# Mutations in a nanobody against a YCII-related protein

The target is a YCII-related domain-containing protein from Lentilactobacillus farraginis DSM 18382 = JCM 14108.

Target sequence, possibly a single domain of the protein: MFFFSLTYKKPISEVEKFLDKHNQYLDSFYQSGHFIFSGRKEPRIGGVILCKANSLKEAENIYHNDPFYKNKIADYNVIEFTPTKANALFKKII

Starting nanobody, numbered sequentially along the chain: EVQLVESGGGVVQPGGSLRLSCVASRILVSENLFAWYRQTPGNQRDWLATILGGPGAFYADSVKGRFTVSRDNAKNTVYLQMNSLRPEDTALYYCRDISDGYWGQGTLVTVSS

The two are predicted to dock like this:
């Protein structure tokens, strides 16, 4: 499992220009089952994405296709982890 | 403006093969995230396959091992190779540029004996 921590490198006004493209990117990977959930950081300095991928290389290839990454809107910090405990409803998808 | 034009649909017998093409204009297939979808009447479009702007492709379980997505950068074209076709593969097939949100008009595939 891979936790993507995004940090904005541009003002919110520039972020919003790419937000629709970013959301379409997210929807594509929800459809494929790679993304479990995502959300905006509080305060709004970036976002988070939980990604299910088979390797760090695969996870990197996935986030390199994010319009926020490609257009230098956000940097990615990637944490690989193994889920050891989860809520019963959540366990079947992780 | 970006245009995506699908072709290669038709009528084929069960067990047959087709190759669909998606020709893109005003964007490069080499640098963009593309996907194939299909739709039956009265239903939402189902995701089938994604090809990354770099290495990688991913498939829905229903088509894995039968369908292959690829591209030809010189022709600016994304392909869907469909093998071992079944009657349930009958649908309108769309390509999509995920990065920019554009859809093609679709190409019809009918699998029937």
């Amino acid at each position: 499992m891979f936790f993507f921590s995004l940090t904005y490198k541009k003002p919110i006004s520039e972020v919003e220009k790419f937000l629709d493209k970013h959301n379409q990117y997210l929807d594509s990977f929800y459809q494929s089952g790679h993304f479990i959930f995502s959300g905006r950081k509080e305060p709004r300095i970036g976002g988070v994405i939980l990604c299910k991928a088979n390797s760090l290389k695969e996870a990197e290839n996935i986030y390199h296709n994010d319009p926020f990454y490609k257009n230098k809107i956000a940097d990615y910090n990637v944490i690989e982890f193994t889920p050891t405990k989860a809520n019963a409803l959540f366990k079947k998808i992780i | 403006e970006v245009q995506l034009v699908e072709s290669g649909g038709g009528v084929v017998q069960p067990g047959g093969s087709l190759r669909l093409s998606c020709v893109a204009s005003r964007i490069l297939v080499s640098e963009n995230l593309f996907a194939w979808y299909r739709q039956t009447p009265g239903n939402q479009r189902d995701w089938l396959a994604t090809i990354l702007g770099g290495p990688g492709a991913f498939y829905a379980d229903s088509v894995k091992g039968r369908f292959t997505v690829s591209r030809d950068n010189a022709k600016n074209t994304v392909y869907l190779q469909m093998n071992s076709l079944r009657p349930e593969d009958t649908a309108l097939y769309y390509c999509r540029d995920i990065s920019d949100g554009y859809w093609g008009q679709g190409t019809l595939v009918t699998v029937s004996s």

All structures and effects on binding described here are computed predictions, not laboratory measurements.

1. R96→V alters CDR3 of the binder, where the arginine forms a hydrogen bond with Q24 on a target helix. The mutant comes out behind in the prediction, so the starting design remains the incumbent, the best design so far. Valine makes no lasting contact with the target, although binder L33 gains a contact with target Y25. The likely cost is the lost hydrogen bond, since valine has neither the reach nor the polar groups to engage the glutamine.

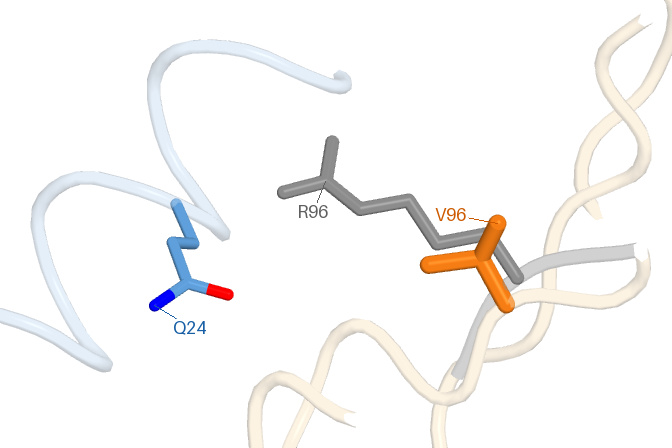
R96→V is shown with target Q24, with the old side chain in gray, the new one in orange and the target in blue. Only one of the repeated predictions is pictured each time, with dashes for its possible hydrogen bonds; some don't hold up in repeat predictions, and the text doesn't count them.

2. G53→H adds a side chain in CDR2, at a glycine whose backbone hydrogen-bonds to target N65. The mutation is predicted to be harmless but brings no clear gain, and it is not kept. Histidine preserves the backbone bond, lies against target N65 and K70, and forms a hydrogen bond with the backbone of target H64. The position evidently has room for a ring, but the contacts do not explain why the added interactions yield no advantage.

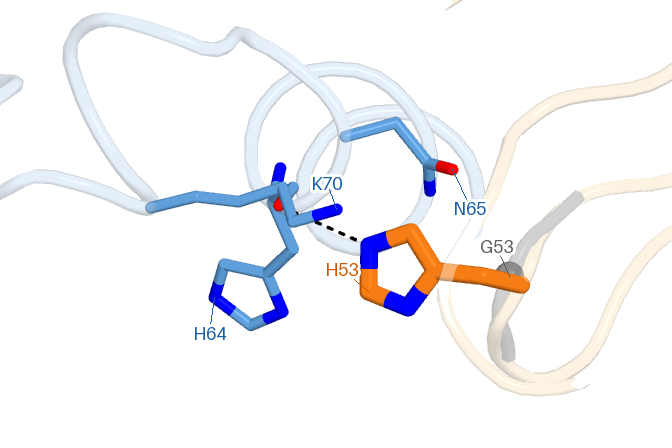
G53→H is shown with target H64, N65 and K70.

3. F58→S replaces a CDR2 phenylalanine that rests against target F29, H34, E58 and I62. The change is computed to be strongly unfavorable. The model can no longer place the binder on the target with confidence, so there are no new contacts to interpret. A small, polar serine would probably leave bare the nonpolar surface of F29 and I62 that the phenyl ring covers.

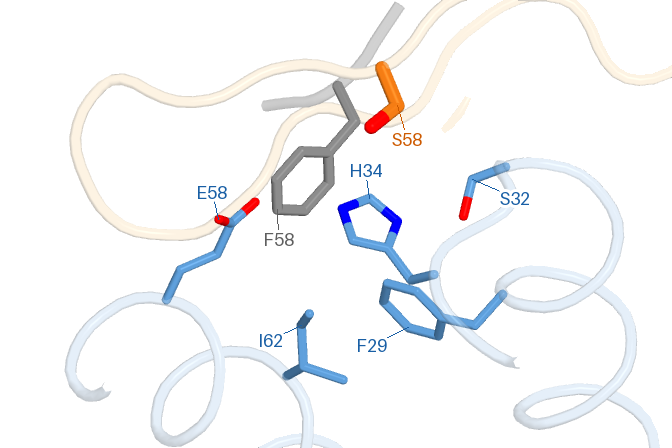
F58→S is shown with target F29, S32, H34, E58 and I62.

4. F58→W puts a larger aromatic ring at the same site, in place of the phenyl group that meets target F29, H34, E58 and I62. This mutant falls far behind the incumbent in the prediction, and no reliable arrangement of the complex emerges. Aromatic character alone thus seems insufficient. The wider indole may not fit a space that suits phenylalanine.

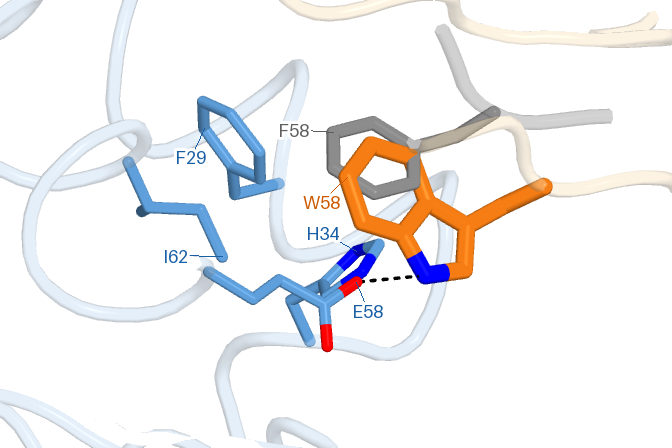
F58→W is shown with target F29, H34, E58 and I62.

5. D100→W exchanges a CDR3 aspartate that forms a salt bridge with target K21. The exchange is predicted to be harmful. Tryptophan still lies against the lysine, but the charge pairing is gone. An indole can associate with a lysine side chain, yet here that contact appears to be worth less than a carboxylate facing the positive charge.

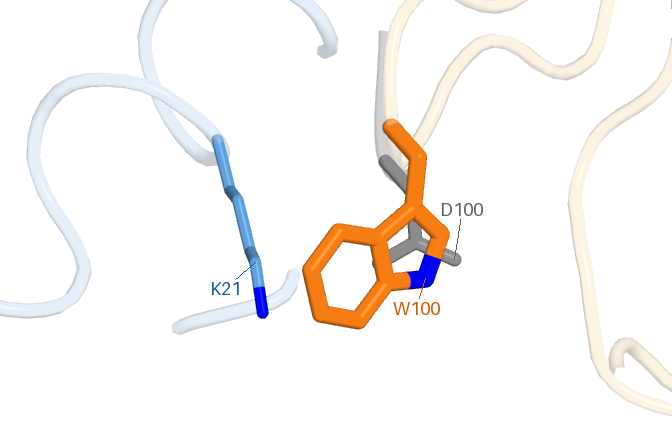
D100→W is shown with target K21.

6. L52→Q changes a CDR2 leucine that sits against target F29, N61 and N65. The computed effect is highly unfavorable, and the position of the binder becomes uncertain. The neighboring asparagines might seem to invite a polar partner, but the leucine also covers part of the F29 ring. Bringing an amide to that surface probably sacrifices nonpolar packing without supplying good hydrogen bonds in return.

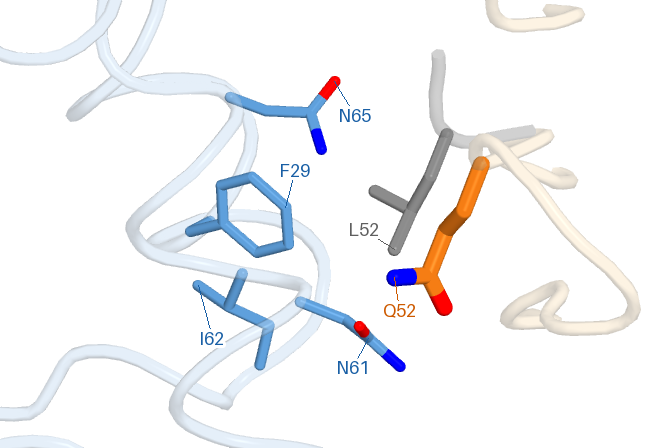
L52→Q, overlaid on the incumbent's pose, is shown with target F29, N61, I62 and N65.

7. P55→Q affects a CDR2 proline that only grazes target N61. The mutation is predicted to be harmless, with about the same result as the incumbent, and is not carried forward. Glutamine makes only marginal contact with target K57 and N61. The position seems to lie at the rim of the interface, where neither side chain contributes much.

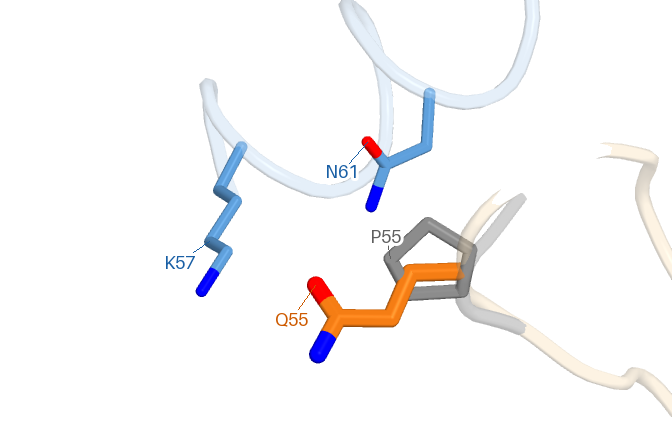
P55→Q is shown with target K57 and N61.

8. F58→N substitutes a small amide for the ring that touches target F29, H34, E58 and I62. In the prediction the mutant comes out far behind, with no dependable binding geometry. Asparagine could in principle hydrogen-bond to the target's histidine or glutamate. Together with the serine mutant, however, the result suggests that polar groups cannot make up for the missing hydrophobic bulk.

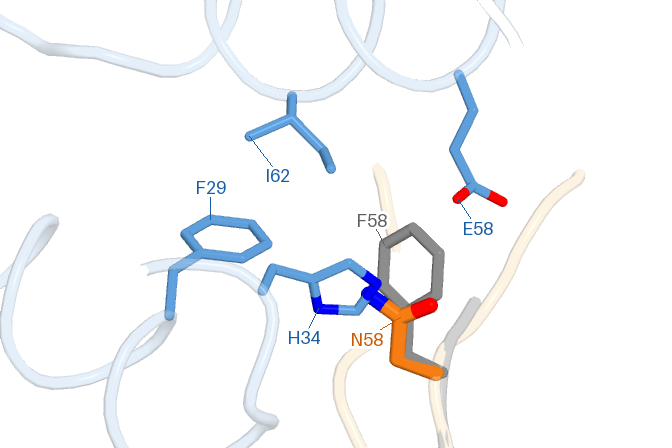
F58→N, overlaid on the incumbent's pose, is shown with target F29, H34, E58 and I62.

9. I98→M varies a CDR3 isoleucine that leans on target S28. The substitution is computed to be unfavorable. Methionine keeps the contact with S28, and binder L33 picks up one with target N65, so the contacts do not account for the decline. One possibility is that the rigid, branched isoleucine holds its shape against the helix better than a flexible methionine does.

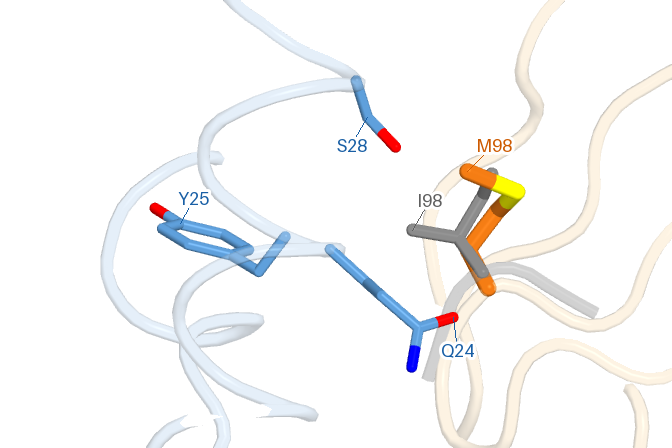
I98→M is shown with target Q24, Y25 and S28.

10. T50→S removes a methyl group from a CDR2 residue that has no persistent contact with the target. The mutant comes out ahead in the prediction and becomes the incumbent. Serine makes no stable contact either, and the differences appear elsewhere. Binder N32 gains a hydrogen bond to target K70, while binder Y37 stops packing against target Q31. The benefit is presumably indirect, perhaps because the smaller side chain lets nearby residues settle differently.

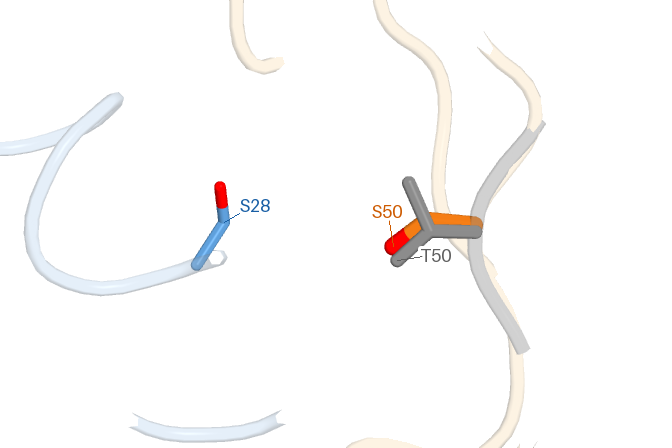
T50→S is shown with target S28.

11. F58→L, made in the design that now carries S50, replaces the ring lying against target F29, H34, E58 and I62 with an aliphatic group. It is predicted to be very harmful. Leucine still meets F29, H34 and E58 but no longer reaches I62. In CDR3, binder R96 loses its hydrogen bond to target Q24, and the backbone of binder G101 forms one instead. Hydrophobicity seems able to preserve the docking, while a good fit may require the length and flat face of phenylalanine.

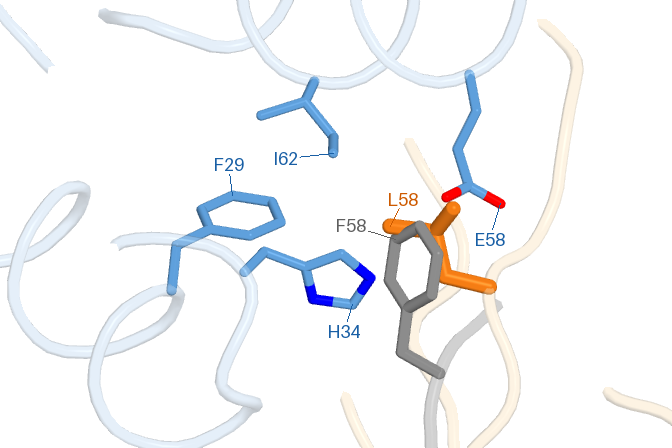
F58→L is shown with target F29, H34, E58 and I62.

12. L33→T shortens a CDR1 leucine that contacts target F29. The mutant trails the incumbent by a wide margin in the prediction, and the model finds no trustworthy placement for it. In the incumbent, binder L33, L52 and F58 all converge on this one target ring. The shorter, more polar threonine would probably open a gap in that hydrophobic cluster.

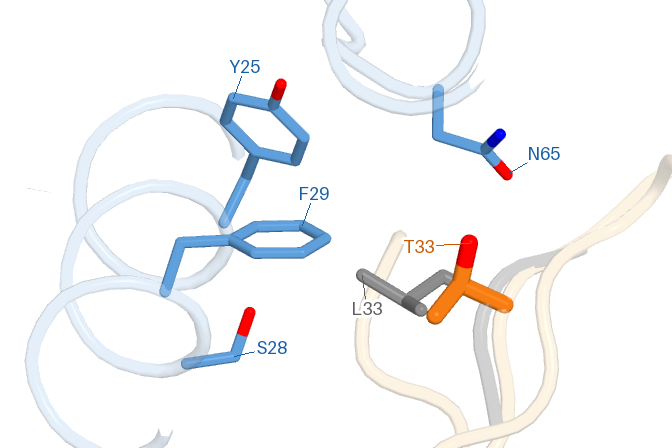
L33→T, overlaid on the incumbent's pose, is shown with target Y25, S28, F29 and N65.

13. S99→D introduces a negative charge in CDR3, where the serine only brushes target K21, P67 and K70. The mutation is computed to be favorable and joins S50 in the new incumbent. Aspartate forms a salt bridge with K70. That lysine loses its hydrogen bond with binder N32, and binder Y37 again packs against target Q31. The gain probably comes from turning a marginal contact into a charge pair, like the one between neighboring binder D100 and target K21.

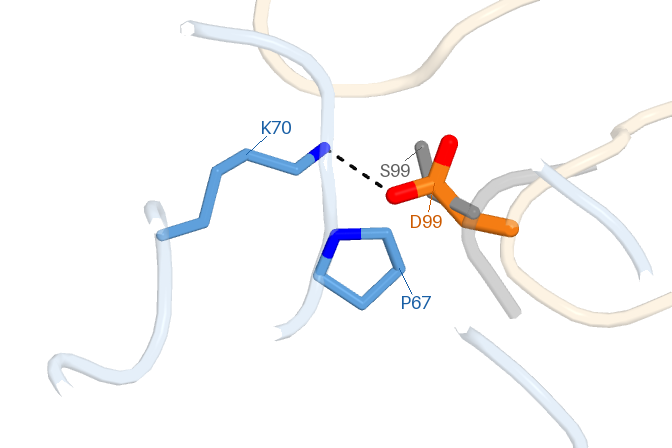
S99→D is shown with target P67 and K70.

14. L52→H places an imidazole where the CDR2 leucine meets target F29, N61 and N65. The prediction puts this mutant far behind, and the complex has no well-defined arrangement. Histidine differs from glutamine in shape, but both are polar and fare similarly here. This supports the inference that the site needs a nonpolar side chain next to F29.

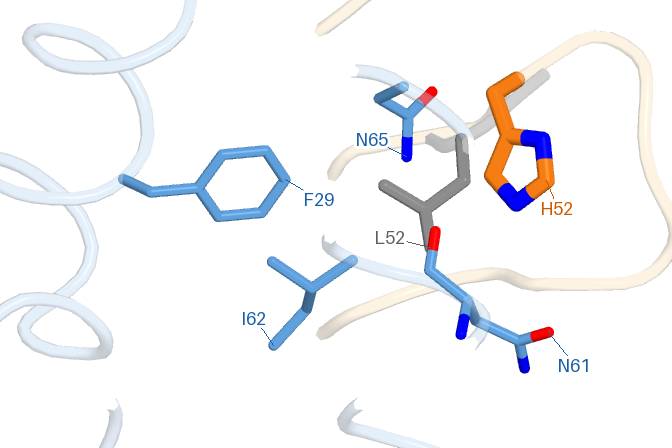
L52→H is shown with target F29, N61, I62 and N65.

15. F58→I brings a β-branched side chain to the site bordered by target F29, H34, E58 and I62. The change is computed to be strongly unfavorable. Like leucine, isoleucine keeps F29, H34 and E58 and misses I62. Target N65 also loses both its contact with binder L52 and its hydrogen bond with the backbone of binder G53. An imperfect fit at position 58 thus appears to disturb other parts of CDR2.

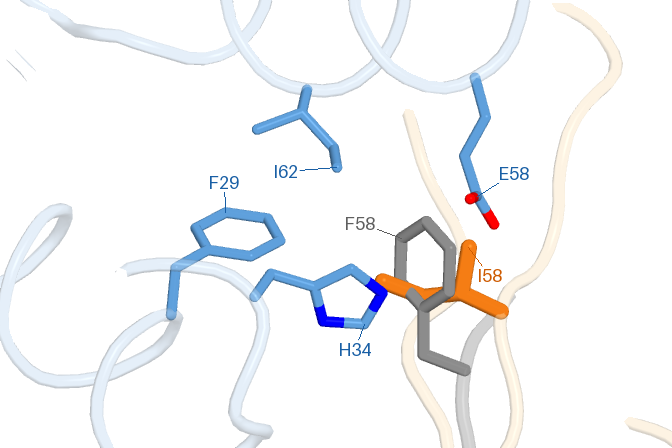
F58→I is shown with target F29, H34, E58 and I62.

16. G53→H returns to the CDR2 glycine whose backbone bonds to target N65, this time with S50 and D99 present. Here the mutation is predicted to be helpful, and the mutant becomes the incumbent. The backbone bond persists and binder I98 gains a contact with target Q24, but the histidine's earlier contacts with target H64 and K70 do not recur. The contacts offer no clear explanation, though replacing glycine may steady the loop. Since the same mutation is neutral in the starting design, its value seems to depend on the surrounding sequence.

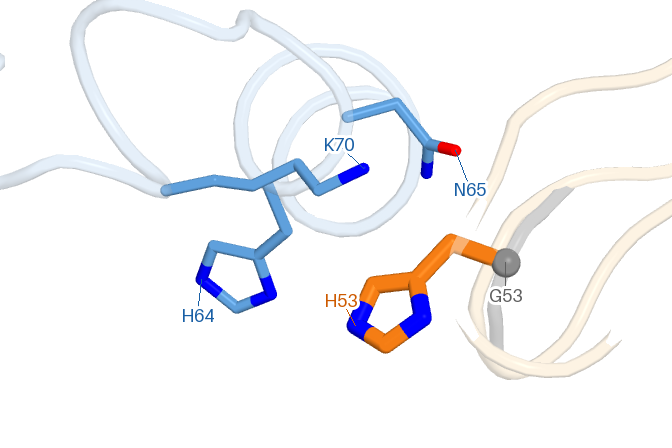
G53→H is shown with target H64, N65 and K70.

17. L33→T again replaces the CDR1 leucine that lies against target F29, now in the design carrying S50, H53 and D99. It is predicted to be severely harmful, and the binder once more lacks a credible position on the target. The gains made elsewhere apparently cannot compensate for weaker packing around F29, and the incumbent stands.

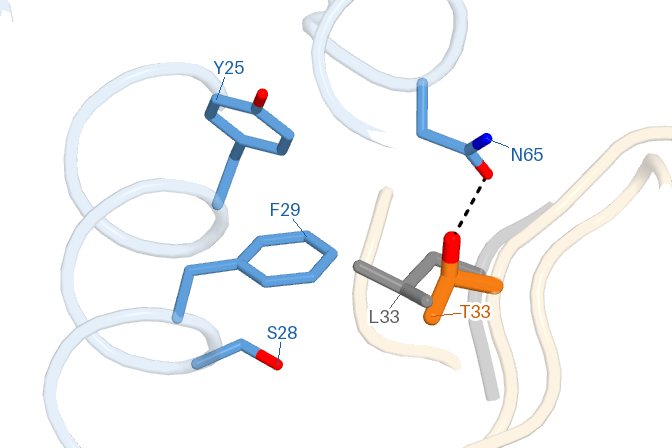
L33→T is shown with target Y25, S28, F29 and N65.

The best design overall carries T50→S/G53→H/S99→D. It comes out far ahead of the starting nanobody in the prediction, and its interface is modelled with confidence.

Final sequence: EVQLVESGGGVVQPGGSLRLSCVASRILVSENLFAWYRQTPGNQRDWLASILHGPGAFYADSVKGRFTVSRDNAKNTVYLQMNSLRPEDTALYYCRDIDDGYWGQGTLVTVSS

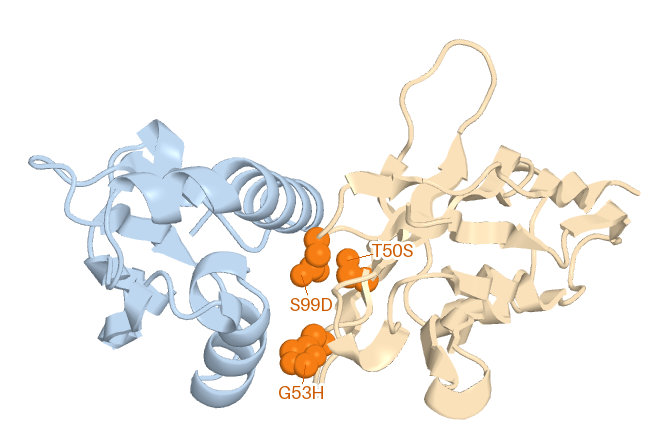
The whole final complex is shown with the target in pale blue, the binder in pale orange and the side chains that differ from the start as orange spheres.

On this largely helical face of the target, the predictions favor a closely fitted hydrophobic cluster around target F29, made from binder L33, L52 and F58. Position 58 calls for phenylalanine, which extends to target I62, and the polar, aliphatic and larger aromatic replacements tried all fare much worse. Positions 33 and 52 favor leucine over the polar alternatives tried. Nearby, binder framework residues Y37 and W47 meet target Q31, with W47 also reaching S32, although neither is tested by mutation.

Around this core, the predictions favor matched polar partners. Binder D99 and D100 supply carboxylates for target K70 and K21, and binder R96 hydrogen-bonds to target Q24. The backbones of binder E31 and H53 bond to target K70 and N65, respectively. Isoleucine is preferred to methionine at binder position 98, serine at 50 appears to help indirectly, and histidine at 53 helps only in the design that already has S50 and D99. Position 55 tolerates glutamine without benefit. The changes to avoid, by these predictions, are putting polar side chains into the cluster around target F29, altering the ring at binder position 58, and trading the polar contacts of binder R96 or D100 for hydrophobic side chains.